A Helical Minibinder on a Superoxide Dismutase Family Protein

Target, a superoxide dismutase family protein from Eubacteriales: MLRVIHEMPAAHAVIRGSETFETIQGNVYFYEVYNGTILVGEIFGIPDEVEKESGGFLGFHIHEGGSCTGSPEEAFAFAGGHLNPEKEPHPKHQGDLPPLLSHRGIAWMEVYTGRFYPEDVIGKTIIIHDCPDDFRTQPSGGSGRKIACGEIEGWEKS
Starting binder, a 65-residue minibinder: DSLEEILYRFGKFLYKKYGGAYDPDYYEDDEEFKRQLLQQLELMRERMPELFMEKFEEFLEDENQ

The two are predicted to dock like this:
């Protein structure tokens, strides 16, 4: 499943925590494969309280907005909603991913998805939440706080 | 029950408890999401074996109730 040693990524996001979660940092890499993407993430600095409250499972989604900037009232407000150009219900959003798994402050993600190629998500954002999304809470699904964000950029080829 | 069936129920338990608003009818119809969930369980077992065993024990206790 993991193919990092033979290929350059097609896209990358540098993950940084919000002002409240300054210890969070890491990287997510997007590798183009036949019929989709292998996504690899390694995130550090997850606070113990976040892991304890979530049970080690953090919401992890690609959002339609391209900016990790926000407002005083809402971290990462300009990331917008989950990437969902086909208007599917959760968890079938194009940007929906399995939860990020976190233990002892370190979180890992390695998954194949056929829902997008890396180029489809360049210019979007990827966000870590402190609790999972729910379908009952409108309009945002009640995903808890956005605690870290990264802007997805193409990997340089020149 | 096969190992895959047990792990699928374990994954559903985890997602329902820690993964938010999980709709069983919706989840049952999404083979790609099911595949991703099983991949995450394998990653959890390989990279975070203490977390895996901790949650698996919790799952087994829940199934015995």
């Amino acid at each position: 499943m993991l193919r990092v040693i033979h290929e350059m990524p097609a896209a990358h996001a540098v993950i940084r925590g919000s002002e409240t979660f300054e210890t969070i940092q890491g990287n997510v890499y997007f590798y183009e494969v036949y019929n989709g993407t292998i996504l690899v993430g390694e995130i550090f600095g997850i606070p113990d309280e976040v892991e304890k409250e979530s049970g080690g499972f953090l919401g992890f989604h690609i959002h339609e907005g391209g900016s990790c900037t926000g407002s005083p009232e809402e971290a990462f407000a300009f990331a917008g909603g989950h990437l969902n150009p086909e208007k599917e219900p959760h968890p079938k959003h194009q940007g929906d991913l399995p939860p990020l798994l976190s233990h002892r402050g370190i979180a890992w993600m390695e998954v194949y998805t056929g829902r997008f190629y890396p180029e489809d998500v360049i210019g979007k954002t990827i966000i870590i939440h402190d609790c999972p999304d729910d379908f009952r809470t409108q309009p945002s699904g009640g995903s808890g706080r956005k605690i870290a964000c990264g802007e997805i950029e193409g990997w340089e080829k020149s | 029950d096969s190992l895959e069936e047990i792990l699928y129920r374990f994954g559903k338990f985890l997602y329902k408890k820690y993964g938010g608003a999980y709709d069983p009818d919706y989840y049952e119809d999404d083979e790609e999401f099911k595949r991703q969930l099983l991949q995450q369980l394998e990653l959890m077992r390989e990279r975070m074996p203490e977390l895996f065993m901790e949650k698996f024990e919790e799952f087994l206790e829940d199934e015995n109730q």

The site combines exposed strand residues of the target, among them Phe57, Leu101, Trp108 and Glu110, with loops that include Pro89 to Lys92 and Arg104. In the starting design, helix 1 of the binder places Leu14 and Tyr18 on target Phe57. Tyr26, in the loop that follows, packs on target residues 89 to 92. Along helix 2, Gln40 and Met44 pack on target Leu101, while Leu43 and Arg47 pack on Trp108. Met48, in the next loop, covers Leu101 to His103 and Trp108. In helix 3, Glu50 forms a salt bridge with target Arg104, Leu51 packs on His103, and Lys55 hydrogen-bonds to the backbone of Gly55. The structures and the changes in binding described here are predictions from a computational model; neither has been observed by experiment.

1. The first variant carries Tyr26Trp + Asp29Gln, both in the loop between helices 1 and 2. It is disfavored by the calculation, and the starting design stays in place. Tyr26 packs on target residues Pro89, His90, Pro91 and Lys92, whereas Asp29 has no lasting contact. The model does not place either new side chain reliably. Tryptophan's extra bulk may fit this loop poorly, but the two mutations are not separated.

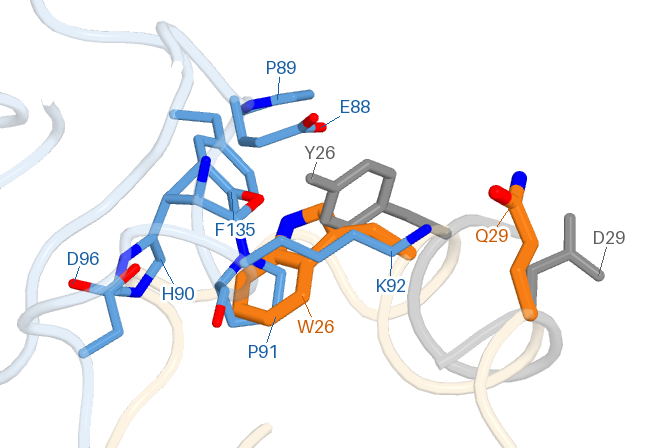
Tyr26Trp + Asp29Gln laid onto the earlier design's pose, with old side chains gray, new ones orange, and target residues including Pro89, Pro91 and Lys92 blue. Each close-up shows one of several predicted models, with close polar atoms joined by dashes; a bond that most other predictions lack is treated as absent in the text.

2. Met48His changes the loop between helices 2 and 3. This variant comes out behind in the prediction and is set aside. Met48 lies against target Leu101, Ser102, His103, Ala107 and Trp108; the position of His48 is uncertain. Histidine is more polar than methionine, which probably suits this largely nonpolar patch less well.

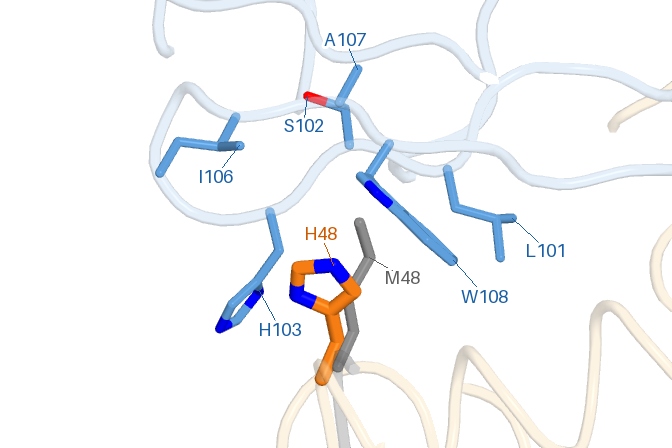
Met48His, shown with target residues including Leu101, His103 and Trp108.

3. Met44Ser falls in helix 2. The mutation is expected to reduce affinity, so methionine is retained. Met44 packs on target Leu101, and no dependable placement emerges for Ser44. A small, polar serine likely offers Leu101 too little nonpolar surface.

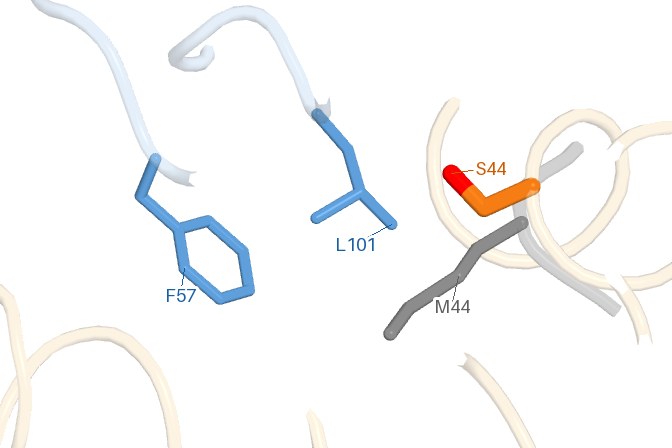
Met44Ser, shown with target residues Phe57 and Leu101.

4. Gly20Phe + Gln40Arg joins a mutation in the loop after helix 1 to one in helix 2. The calculation favors this variant by a wide margin, and it becomes the best design so far. Gly20 makes no steady contact, but Phe20 packs on target Phe57 and Leu101. Gln40 packs on Leu101, while Arg40 hydrogen-bonds to the backbone of Glu110. The binder also shifts: Tyr22 gains packing on Leu97 and a hydrogen bond to Thr113, and Tyr26 leaves Pro91 and Lys92. The added aromatic surface plausibly helps, though the gain cannot be divided between the mutations.

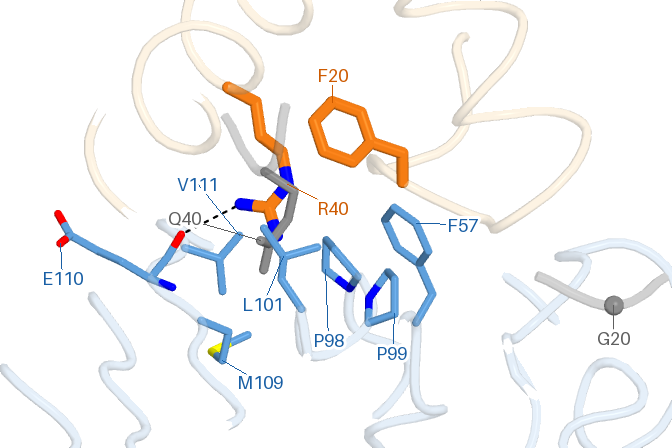
Gly20Phe + Gln40Arg, shown with target residues including Phe57, Leu101 and Glu110.

5. Tyr22Phe + Arg40Val alters the loop and helix 2. The variant comes out far behind in the prediction, and both original residues remain. Tyr22 packs on target Leu97, Pro98, Thr113 and Arg115 and hydrogen-bonds to Thr113; Arg40 hydrogen-bonds to the backbone of Glu110. Neither replacement is placed with confidence. Phenylalanine has no hydroxyl and valine no charge, so lost polar contacts may explain the joint result.

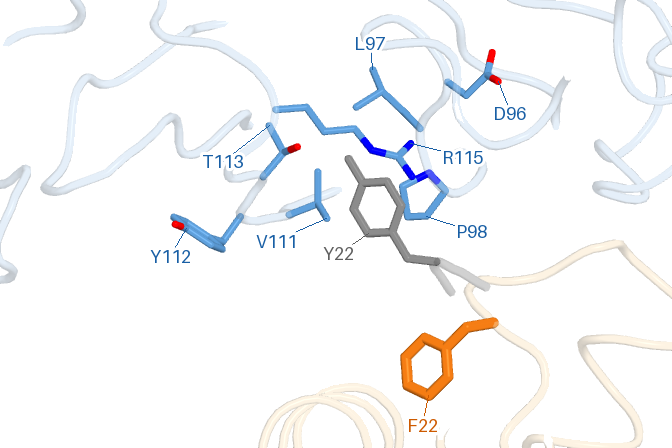
Tyr22Phe laid onto the earlier design's pose, with target residues including Pro98, Thr113 and Arg115.

6. Gly19Leu + Lys55Ile pairs a loop position with one in helix 3. Its predicted binding is much weaker, and the variant is dropped. Gly19 lightly touches target Pro98, Pro99, Asp133 and Phe135. Lys55 packs on Gly55 and Phe57 and hydrogen-bonds to the backbone of Gly55. The new side chains have no trustworthy placement. Isoleucine cannot replace lysine's hydrogen bond, and leucine may crowd the loop, but their separate effects are unknown.

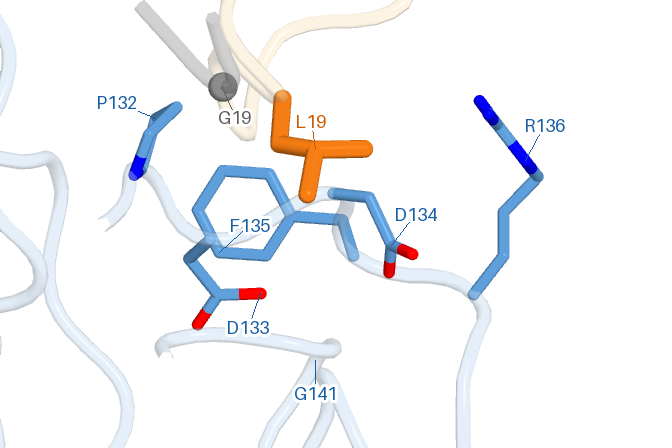
Gly19Leu laid onto the earlier design's pose, with target residues including Pro132, Asp133 and Phe135.

7. Tyr26Phe + Leu51Ala combines a loop mutation with one in helix 3. It is strongly disfavored by the calculation, leaving the best design so far unchanged. Tyr26 now hydrogen-bonds to the backbone of target Gly114 and packs on Arg115, while Leu51 packs on His103. The model is unsure where either new residue sits. One mutation removes a hydroxyl and the other removes nonpolar bulk; either loss could contribute.

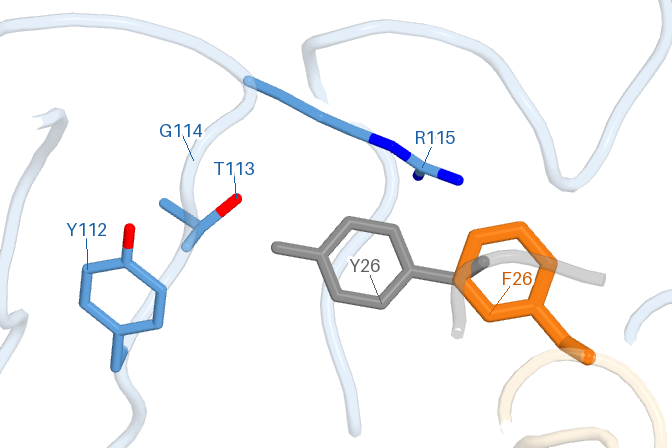
Tyr26Phe laid onto the earlier design's pose, with target residues Tyr112 to Arg115.

8. Tyr18Val is a single mutation in helix 1. It is expected to reduce affinity and is not carried forward. Both Tyr18 and Val18 pack on target Phe57 and Pro132, so the list of direct contacts does not explain the result. Elsewhere, Tyr15 loses Phe135 and Phe20 loses Leu101, while Leu43 gains Trp108. Valine's smaller, nonaromatic side chain may simply cover less of the surface.

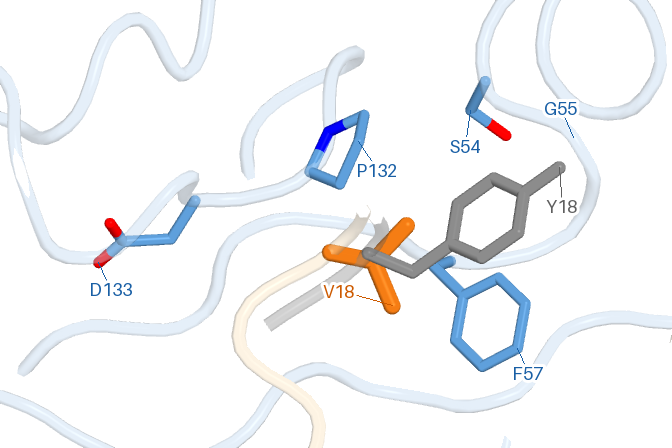
Tyr18Val, shown with target residues including Phe57 and Pro132.

9. Met44Phe + Glu54Leu changes helices 2 and 3. The variant comes out ahead in the prediction and becomes the best design so far. Met44 packs on target Leu101; Phe44 covers both Leu101 and Phe57. Residue 54 only grazes His103 before and after. Arg40 gains Pro98 and Leu43 gains Trp108 and Glu110, although Asp25 loses its salt bridge with Lys92. Phenylalanine's broader nonpolar surface is a plausible source of the gain, but Glu54Leu is not tested alone.

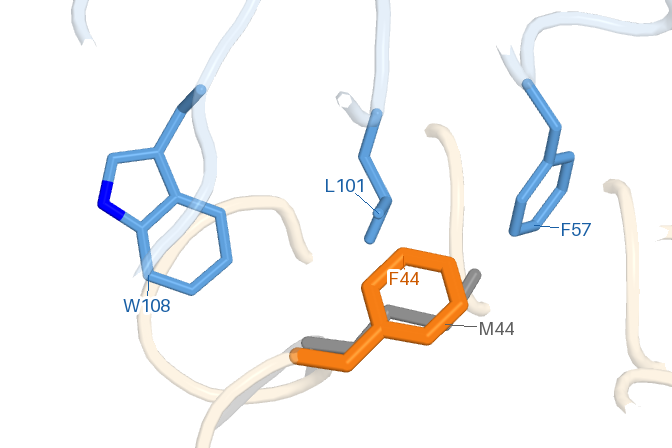
Met44Phe, shown with target residues Phe57, Leu101 and Trp108.

10. Tyr18Met + Arg40Glu affects helices 1 and 2. The prediction puts this variant far behind, and it goes no further. Tyr18 packs on target Gly55 and Phe57; Arg40 packs on Pro98 and hydrogen-bonds to the backbone of Glu110. Neither substitute has a dependable position. Reversing the charge near Glu110 may be unfavorable, but the loss of Tyr18 could also matter.

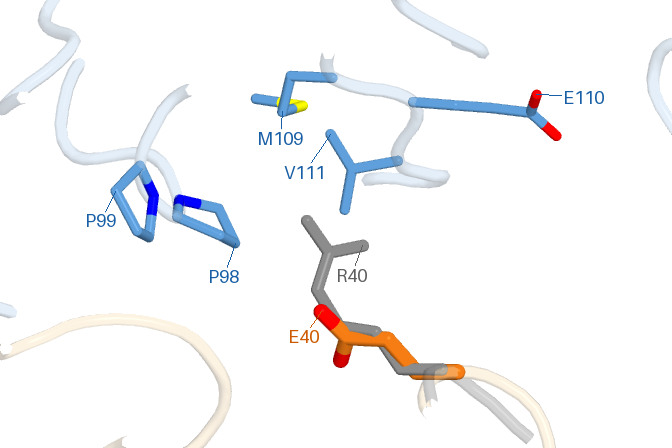
Arg40Glu laid onto the earlier design's pose, with target residues including Pro98 and Glu110.

11. Tyr18Trp + Glu50His brings together mutations in helices 1 and 3. The calculation disfavors the pair heavily, so both original residues stay. Trp18 keeps target Gly55 and Phe57 and adds Pro132. His50 packs on His103, but lacks Glu50's salt bridge with Arg104. Tyr22 also loses its contacts with Thr113. Losing the negative charge opposite Arg104 is a likely cost, though the pair does not isolate it.

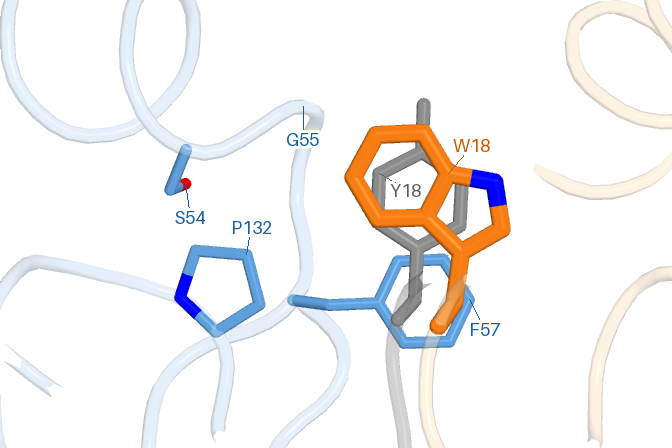
Tyr18Trp, shown with target residues including Gly55, Phe57 and Pro132.

12. Phe20Tyr + Arg40Trp modifies the loop and helix 2. Its binding is predicted to be much poorer, and the earlier design is kept. Phe20 lightly touches target Phe57, Pro98, Pro99 and Leu101; Tyr20 only brushes Pro99 and Phe135. Trp40 packs on Leu101 but gives up Arg40's packing on Pro98 and hydrogen bond to the Glu110 backbone. Tyr22 loses contacts with Thr113 and Arg115. Tryptophan's bulk may not compensate for arginine's lost polar contact.

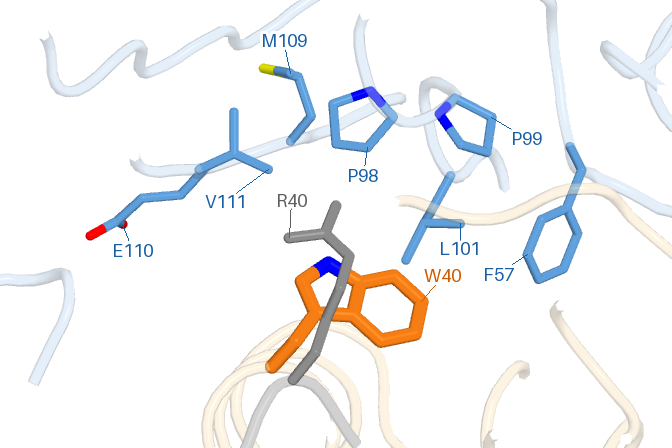
Arg40Trp, shown with target residues including Pro98, Leu101 and Glu110.

13. Phe20Leu tests the loop position alone. The variant is disfavored by the calculation, and phenylalanine is retained. Leu20 still lightly touches target Phe57, Pro98 and Pro99, but no longer reaches Leu101. Arg40 loses Pro98 and Leu51 loses Leu101, while Lys55 gains Gly55. Leucine lacks an aromatic ring, which may leave it with less useful surface here.

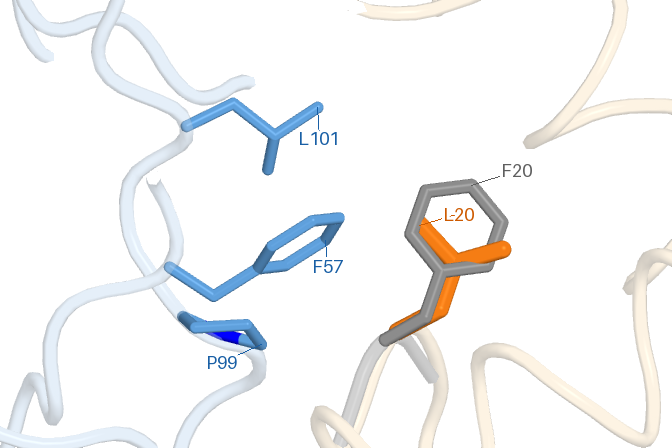
Phe20Leu, shown with target residues Phe57, Pro99 and Leu101.

14. Asp23Tyr + Leu43Val spans the loop and helix 2. It comes out behind in the prediction and is discarded. Asp23 packs on target Pro91, whereas Tyr23 packs on Arg115. Val43 keeps Trp108 but loses Glu110. Tyr22 also leaves Arg115, Tyr26 loses its hydrogen bond to the Gly114 backbone, and Arg40 leaves Pro98. The bulky Tyr23 may disturb its neighbors, but valine's smaller size could contribute.

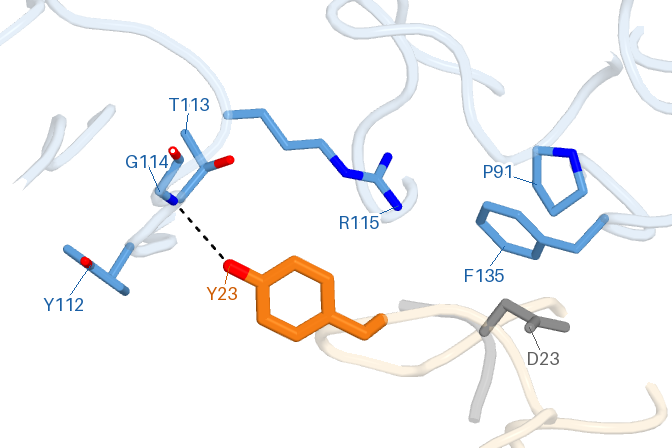
Asp23Tyr, shown with target residues including Pro91, Gly114 and Arg115.

15. Leu51Phe is a single mutation in helix 3. It is expected to enhance affinity and becomes the best design so far. Leu51 packs on target Leu101 and His103; Phe51 keeps both and adds Gly56 and Phe57. In exchange, Phe44 loses Phe57 and Glu50 loses its hydrogen bond to His103. The larger aromatic side chain probably provides more nonpolar contact, enough to outweigh those losses.

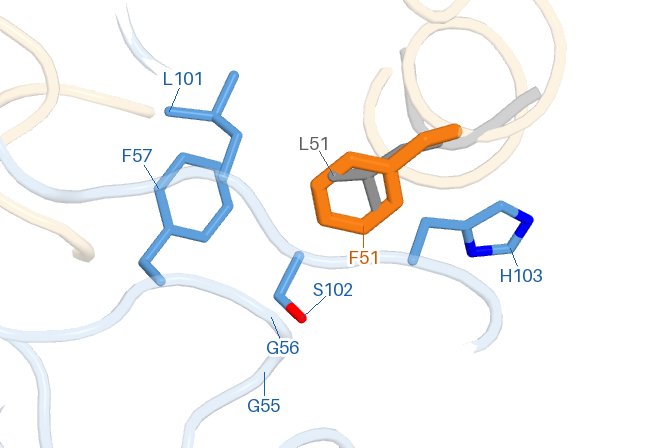
Leu51Phe, shown with target residues including Gly56, Phe57, Leu101 and His103.

16. Tyr18Phe + Phe20Leu changes the end of helix 1 and the adjoining loop. The predicted outcome is far worse, and the variant is rejected. Tyr18 packs on target Phe57 and Phe20 on Leu101, but the binder moves and neither replacement keeps a steady contact. Tyr22 and Tyr26 lose Arg115, and Arg40 loses Pro98. Losing a hydroxyl and an aromatic ring together may weaken the hold on the original site.

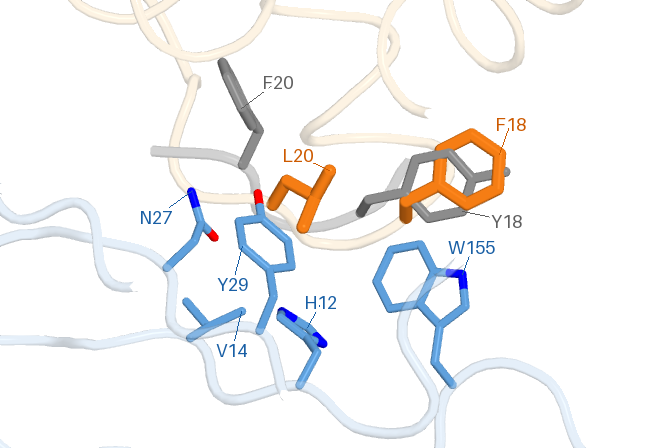
Tyr18Phe + Phe20Leu, with the old binder laid onto the new pose, near target residues including His12, Tyr29 and Trp155.

17. Phe20Ala + Phe51Arg replaces two aromatic residues, one in the loop and one in helix 3. The calculation disfavors this variant by a wide margin, and both phenylalanines remain. Phe20 packs on target Leu101; Phe51 packs on Gly56, Phe57, Leu101 and His103. No confident placement is available for the replacements. Alanine is small and arginine charged, so both are likely poor substitutes for nonpolar aromatic surface.

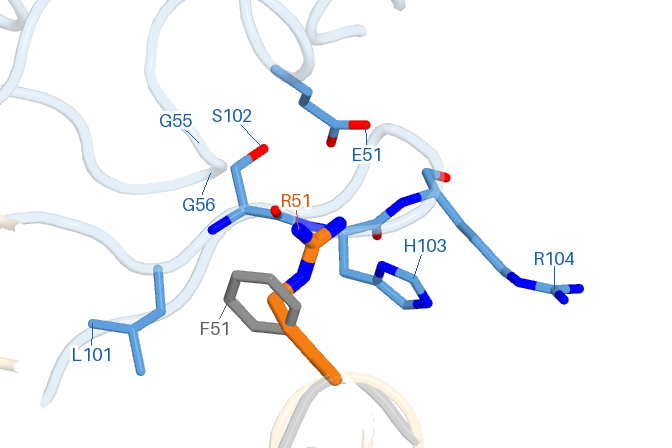
Phe51Arg laid onto the earlier design's pose, with target residues including Gly56, Leu101 and His103.

18. Phe44Tyr + Arg47Leu alters two positions in helix 2. The variant comes out far behind in the prediction, and neither mutation is adopted. Phe44 packs on target Leu101; Arg47 packs on Trp108 and forms a salt bridge with Glu42. The new side chains are not confidently positioned. Leucine cannot form that salt bridge, while tyrosine adds a polar group beside Leu101; the result does not separate the two.

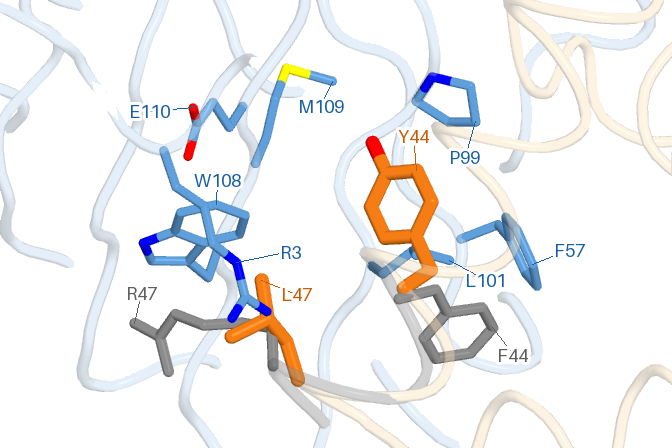
Phe44Tyr + Arg47Leu, shown with target residues including Leu101, Trp108 and Glu110.

The overall best design is the one that gains Leu51Phe. It carries Gly20Phe, Gln40Arg, Met44Phe, Leu51Phe and Glu54Leu, and is predicted to bind far better than the starting design.

Final binder: DSLEEILYRFGKFLYKKYGFAYDPDYYEDDEEFKRQLLQRLELFRERMPEFFMLKFEEFLEDENQ

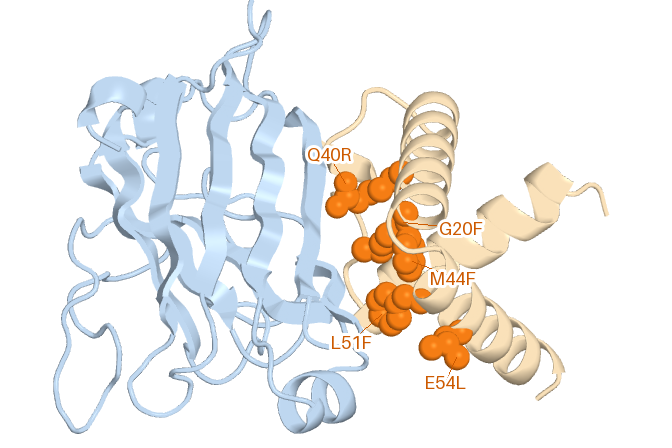
The whole final complex, with the target pale blue, the binder pale orange, and the side chains that differ from the start shown as orange spheres.

What this target wants from a binder

The predictions favor broad nonpolar side chains over target Phe57 and Leu101. Binder position 51 gives the clearest case: phenylalanine beats leucine in a direct comparison. Position 20 also favors phenylalanine over leucine, although its arrival was coupled to Gln40Arg. At position 44, serine is worse than methionine, and phenylalanine appears in a better pair. Tyr18 is preferred to valine; methionine, tryptophan and phenylalanine there fail only in pairs.

Polar contacts frame this nonpolar center. The predictions support keeping Arg40 near Pro98 and the Glu110 backbone, Tyr22 near Thr113, Tyr26 near Gly114 and Arg115, Arg47 with Glu42, Glu50 with Arg104, and Lys55 with the Gly55 backbone. Replacements at these positions were tested in combinations, so their individual importance remains uncertain. Met48 has firmer support, since histidine alone is worse.

The advice is to avoid small or polar residues at position 44, to keep an aromatic residue at position 20, and to be wary of removing charged or hydroxyl-bearing side chains around the rim. Adding bulk is not a general remedy: it helps at position 51, yet larger residues at positions 19, 23 and 26 appear only in variants predicted to be worse.